The target is a bacterial phosphoribosylglycinamide formyltransferase 1, an enzyme of purine biosynthesis, and the sequence here may be one domain of it. The site is a patch where helices, loops and strands meet, mixing charged side chains with nonpolar ones.

Target sequence: MRVVVLFSGGASALKYLLGHDANLHVKYQFVGAFTDAKQVSGIELARQAGISVEVLDYREFVRERRAKFSDPLVRREYFAKAAERIAKWQPDILMHSGFMLIITEPVLSAYKNRILNVHPADLTITDESGRRKYTGMDAVSKAIQAGEKYTRSTIHLVAEEVDGGPIVVLSEPLAVETGVDPKAHQEKMKWVCDGPAYQKALELMADGRVWLDTKTGQVEIR

Starting binder, a 123-residue nanobody: QVQLVESGGGLVQAGGSLRLSCAASGFTNDDVKMGWYRQAPGKEREFVAAIILRVDFTYYADSVKGRFTISRDNAKNTVYLQMNSLKPEDTAVYYCAVRGPDRLSIFGNYYYWGQGTQVTVSS

Residues are numbered sequentially along each chain, not by an antibody scheme. None of these binders has been made or tested: structures and binding effects alike are computed. Each candidate is built on the best design so far, the incumbent, and compared with it.

## Candidate 1: V55D+Y110N

V55D puts a negative charge in the nanobody's CDR2, and Y110N trades an aromatic ring in CDR3 for a small amide. The starting design has no reliable placement on the target, so neither old residue has known partners.

With V55D+Y110N in place, the binder is predicted to underperform the incumbent. It finds no clear placement either, so contacts cannot explain the drop. The starting design stays.

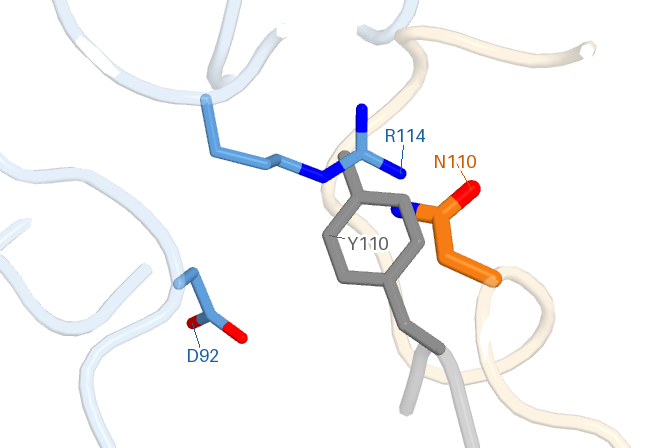
Y110N near target D92 and R114, with the old side chain in gray, the new one in orange and target residues in blue. Only one of the repeated predictions is pictured each time, with dashes for its possible hydrogen bonds; some don't hold up in repeat predictions, and the text doesn't count them.

## Candidate 2: D102L+F107L

Both mutations put leucine in CDR3, replacing an acid and an aromatic ring. Again, the old residues have no dependable contacts.

With D102L+F107L applied, predicted binding is reduced. The binding mode remains uncertain, leaving no structural explanation, and both mutations are dropped.

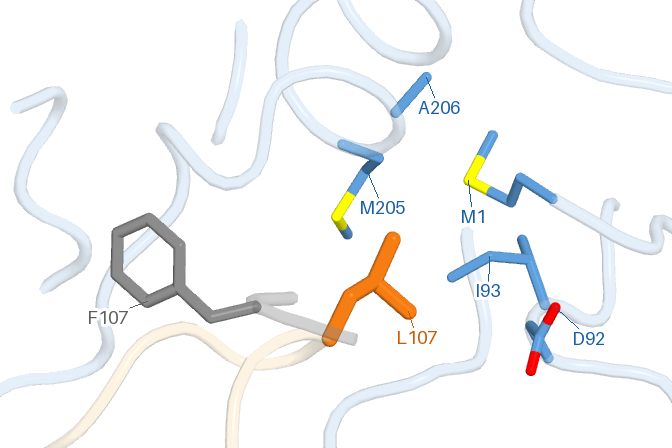
F107L with target M1, D92, I93, M205 and A206.

## Candidate 3: S105R

This mutation replaces a small CDR3 serine, with no established partners, by a long, positively charged arginine.

If S105R is applied, binding is expected to go up. The nanobody now has a credible position on the target, with its R105 grazing target V210, W211 and L212. Arginine's reach may help the loop settle along that strand, though such light contact hardly explains the whole effect. S105R enters the incumbent.

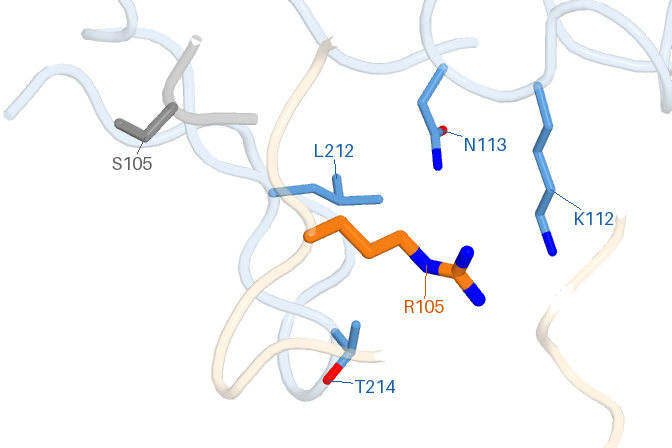
S105R with target K112, N113, L212 and T214.

## Candidate 4: F57E+F107Y+Y110T

In CDR2, the binder's F57 rests against target A80, A83 and P106. In CDR3, F107 lies against target M205, and Y110 brushes target Q90. The mutations swap in an acid, add a hydroxyl and remove a ring, respectively.

With F57E+F107Y+Y110T in place, the binder is predicted to fall far short of the incumbent, and it loses its defined placement. A charge facing alanines and a proline is a plausible culprit, but the three mutations cannot be separated. None is kept.

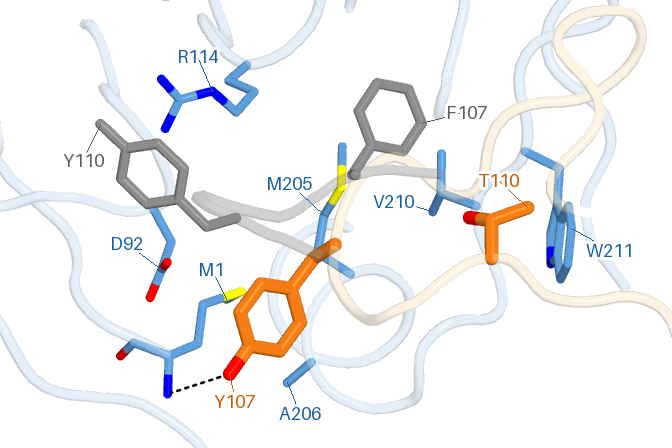
F107Y and Y110T with target residues including M1, D92, R114 and M205.

## Candidate 5: F107G+G108P

These neighboring mutations remove the CDR3 ring that touches target M205 and put proline in place of a glycine whose backbone hydrogen-bonds to target R114.

With F107G+G108P applied, modelled binding is enhanced. The backbone bond to R114 now comes from the binder's G107, while P108 sits against target M1. Elsewhere, binder N109 gains hydrogen bonds to target D92 and the backbone of P91, and binder R105 reaches target G208.

Glycine allows unusual backbone angles and proline restricts them, so the pair may shape a turn that suits this surface. Both are carried forward and share the credit.

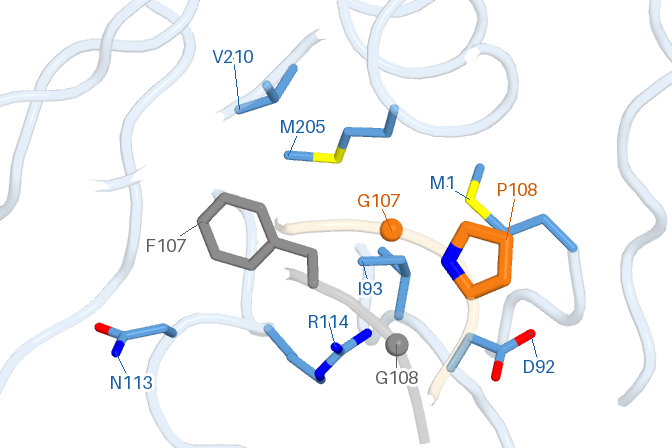
F107G and G108P with target residues including M1, D92, R114 and M205.

## Candidate 6: F57L+R105L

Leucine replaces both the binder's F57, which covers target A80, A83 and P106, and its R105, which lies against target G208 and W211.

If F57L+R105L is applied, binding is predicted to go down sharply, and no trustworthy arrangement of the complex remains. Leucine is shorter than arginine and uncharged, so it may be a poor substitute alongside W211, but the CDR2 change could also contribute. The incumbent holds.

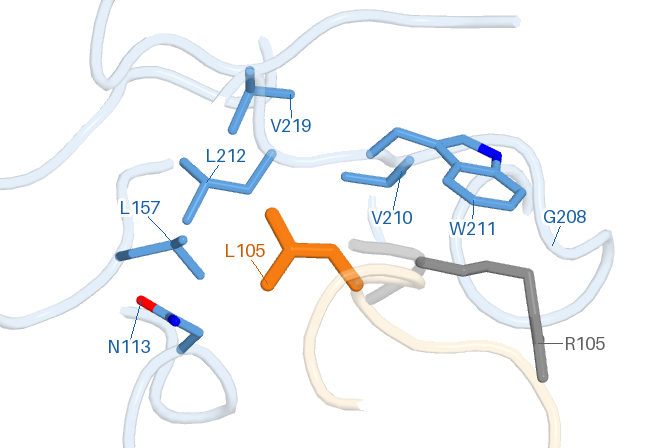
R105L with target residues including G208, V210, W211 and L212.

## Candidate 7: Y59M

The binder's Y59, in CDR2, leans on E84 and A87 of a target helix. Methionine offers a flexible nonpolar chain instead of the ring.

With Y59M in place, the binder is expected to roughly match the incumbent. M59 keeps the contact with A87 and loses the one with E84, which suggests that the ring is not essential here. The incumbent retains Y59.

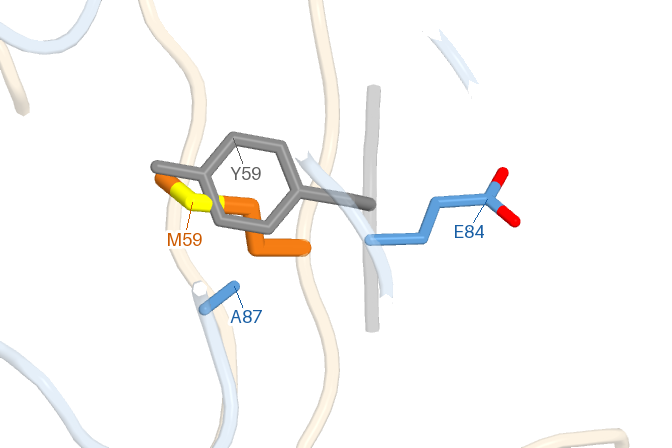
Y59M beside target E84 and A87.

## Candidate 8: L104G+N109Y

In CDR3, L104 forms a main-chain hydrogen bond with the backbone of target L212. The binder's N109 nestles against target D92 and R114 and hydrogen-bonds to both, as well as to the backbone of P91.

With L104G+N109Y applied, predicted binding is enhanced. G104 preserves the bond to L212, which needs no side chain. Y109 gives up asparagine's side-chain hydrogen bonds but keeps a backbone bond to D92 and spreads across P91, D92 and R114. Binder D102 also gains a salt bridge to target R114, and binder R99 no longer crowds that like charge.

A broad ring against arginine and a friendlier charge environment may both help, though neither mutation is tested alone. Both join the incumbent.

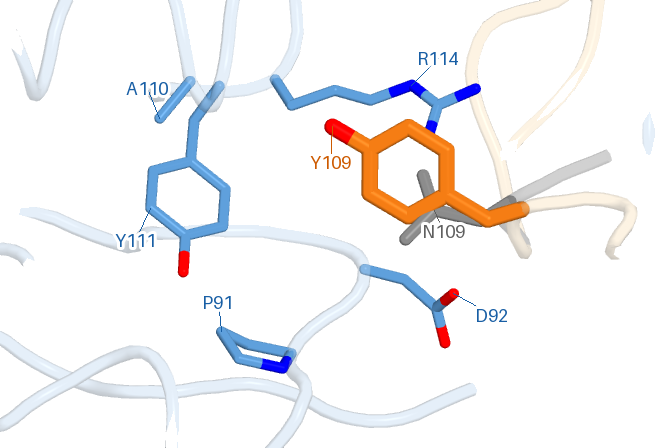
N109Y with target P91, D92, A110, Y111 and R114.

## Candidate 9: R99W+R105V+I106E

All three positions are in CDR3. R99 hydrogen-bonds to the backbone of target A110, and R105 lies against target W211 while its backbone bonds to target R114. I106 sits among target N113, L157, M205, V210 and L212, pairing its backbone with that of V210.

If R99W+R105V+I106E is applied, binding is expected to go down steeply. The binder no longer settles in a definite position. Burying glutamate in the largely hydrophobic pocket around I106 is probably costly, although losing the two arginines may matter too. All three mutations are discarded.

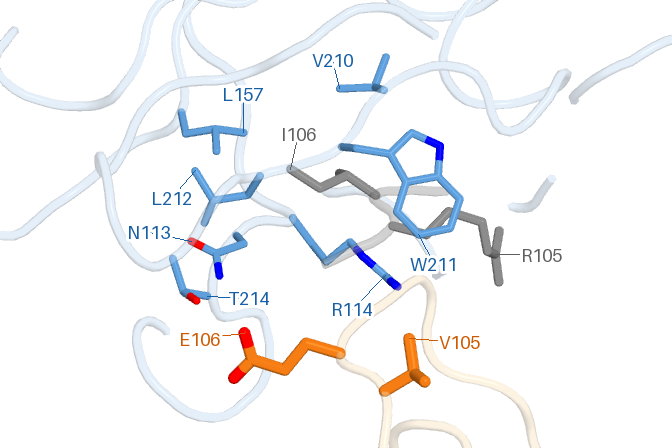
I106E and R105V with target residues including L157, V210, W211 and L212.

## Candidate 10: F57L

Here F57L is applied alone, shrinking the CDR2 side chain that currently touches target A80 and P106.

With F57L in place, the binder is predicted to underperform the incumbent. L57 keeps P106 but exchanges A80 for target E105. Binder V55 loses touch with target S109, and binder D62, in the framework, comes close to the similarly charged target E84. In this setting, the smaller side chain seems to let the binder shift unfavorably. F57 stays.

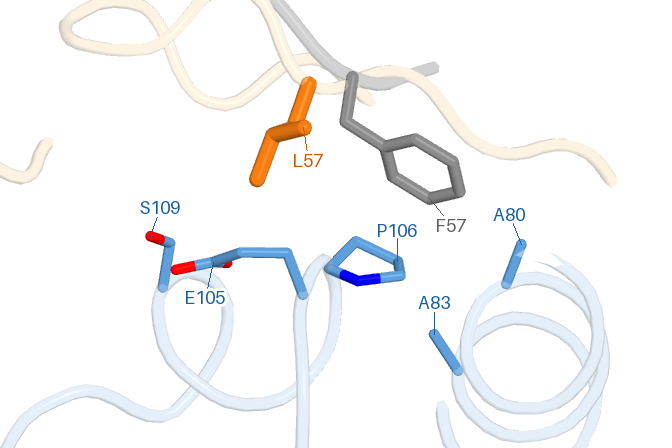
F57L with target A80, A83, E105, P106 and S109.

## Candidate 11: K33D+L53V+F57L

This candidate combines a charge reversal in CDR1 with two smaller side chains in CDR2. The binder's K33 and L53 have no persistent target contacts, while F57 touches target A80 and P106.

With K33D+L53V+F57L applied, computed binding is enhanced. D33 and V53 make no lasting contact either, but L57 now rests on target A83 and E84. Binder R54 gains contact with target S109, V55 with target A110, and R99 bonds to the backbone of target Q90. Meanwhile, binder D31 loses its salt bridge to target K112, and binder I52 leaves S109.

Since F57L alone is unfavorable, one or both companions presumably change how the loops sit, letting leucine find a different spot. All three are carried forward.

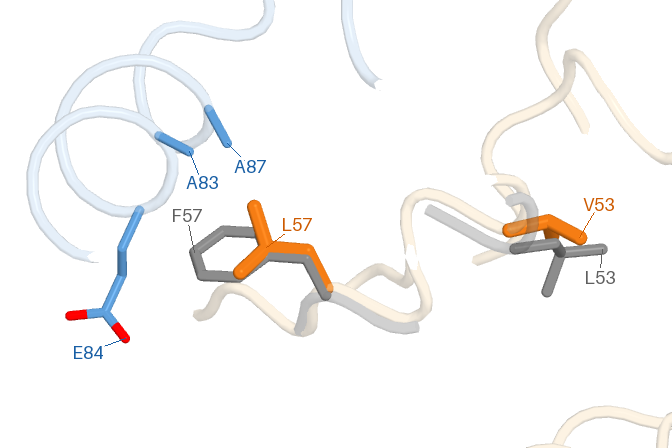
F57L and L53V with target A83, E84 and A87.

## Candidate 12: D102E

The binder's D102 has no stable target contact in the current incumbent. Glutamate lengthens this CDR3 side chain while keeping its charge.

If D102E is applied, binding is predicted to stay about flat. E102 finds no regular partner. Binder Y59 gains a hydrogen bond to target Q90 and binder R99 a salt bridge to target D92, but these bring no clear advantage. D102 is retained.

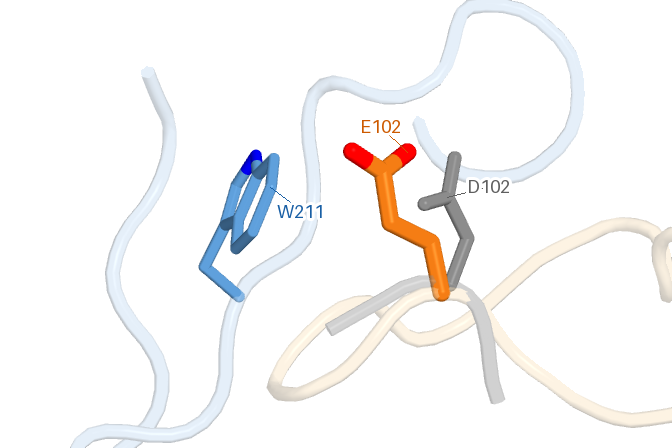
D102E near target W211.

## Candidate 13: N29E+R54A

N29, in the binder's CDR1, has no consistent contact with the target. R54, in CDR2, lies along target S109 and K112.

With N29E+R54A in place, the binder is expected to perform about as well as the incumbent. E29 stays unengaged, and A54 only skims S109. Arginine's contact may be worth little beside a positively charged lysine, although N29E could mask a small effect. Neither is adopted.

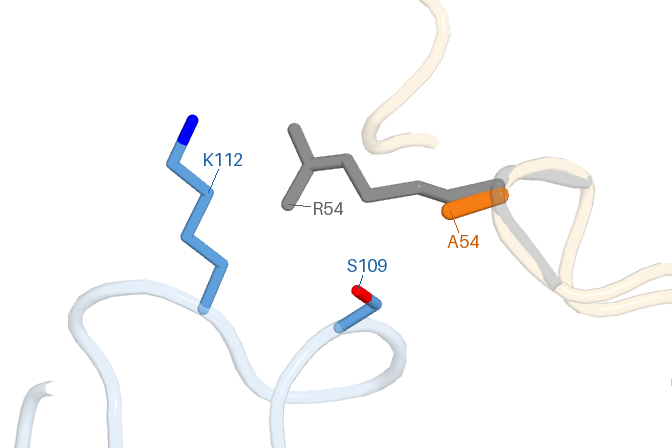
R54A beside target S109 and K112.

## Candidate 14: V32L+D102E

These mutations slightly lengthen a CDR1 side chain and a CDR3 side chain, neither of which regularly touches the target.

With V32L+D102E applied, predicted binding is roughly maintained. L32 remains out of contact, while E102 now meets target W211. The extra bonds from binder Y59 and R99 to target Q90 and D92 reappear, again suggesting that more contacts need not mean a better design. The incumbent stands.

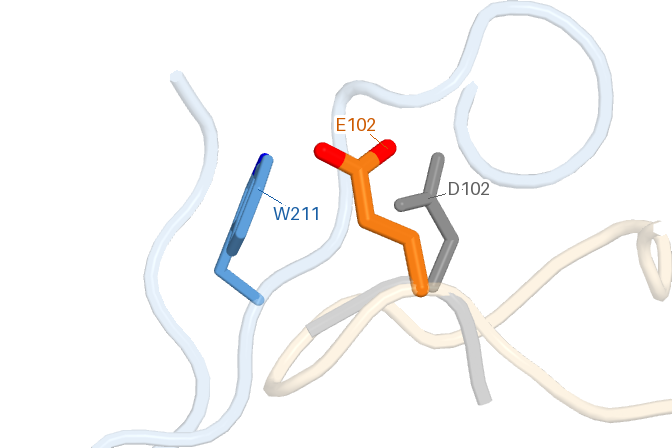
D102E with target W211.

## What this target wants

The best design is candidate 11, which carries K33D, L53V, F57L, L104G, S105R, F107G, G108P and N109Y. It is predicted to bind far better than the start, with a confidently modelled interface.

Final sequence: QVQLVESGGGLVQAGGSLRLSCAASGFTNDDVDMGWYRQAPGKEREFVAAIIVRVDLTYYADSVKGRFTISRDNAKNTVYLQMNSLKPEDTAVYYCAVRGPDRGRIGPYYYYWGQGTQVTVSS

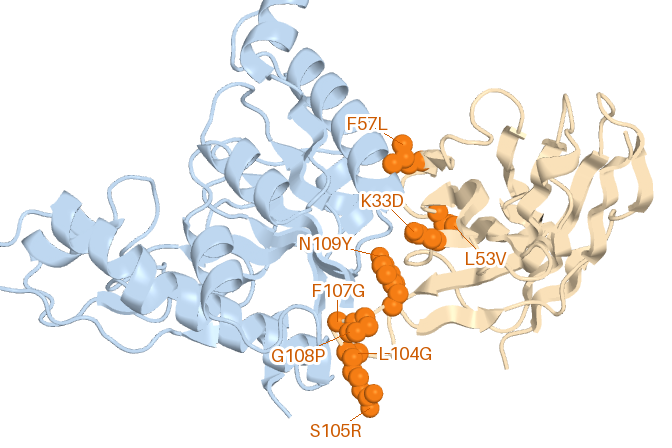
The final complex, with the target in pale blue, the binder in pale orange and side chains that differ from the start as orange spheres.

The predictions favor a CDR3 whose backbone, at 104 and 106, pairs with target L212 and V210. Glycine suffices at 104. Arginine suits 105, alongside target G208 and W211, and hydrophobic I106 fills the pocket by target M205, V210 and L212. The binder's G107 and P108 form a favored pair against target R114 and M1, followed by an aromatic Y109, which covers D92 and R114 and hydrogen-bonds to both in the final model.

CDR2 supplies mostly nonpolar contacts: I52 and V55 around target A110, L57 against target A83 and E84, and Y59 against target A87. Polar groups complete the interface, with binder Y37 and R99 bonding to target Q90 and binder D62 pairing with target K88. Binder positions 29, 32, 54, 59 and 102 appear to tolerate the changes tried in candidates 7 and 12 to 14.

The predictions argue against acids at the binder's nonpolar positions 57 and 106, and against replacing R105 with leucine or valine, though all of these are tested only in combinations. They also discourage using F57L by itself: leucine there is favored only in the company of K33D and L53V.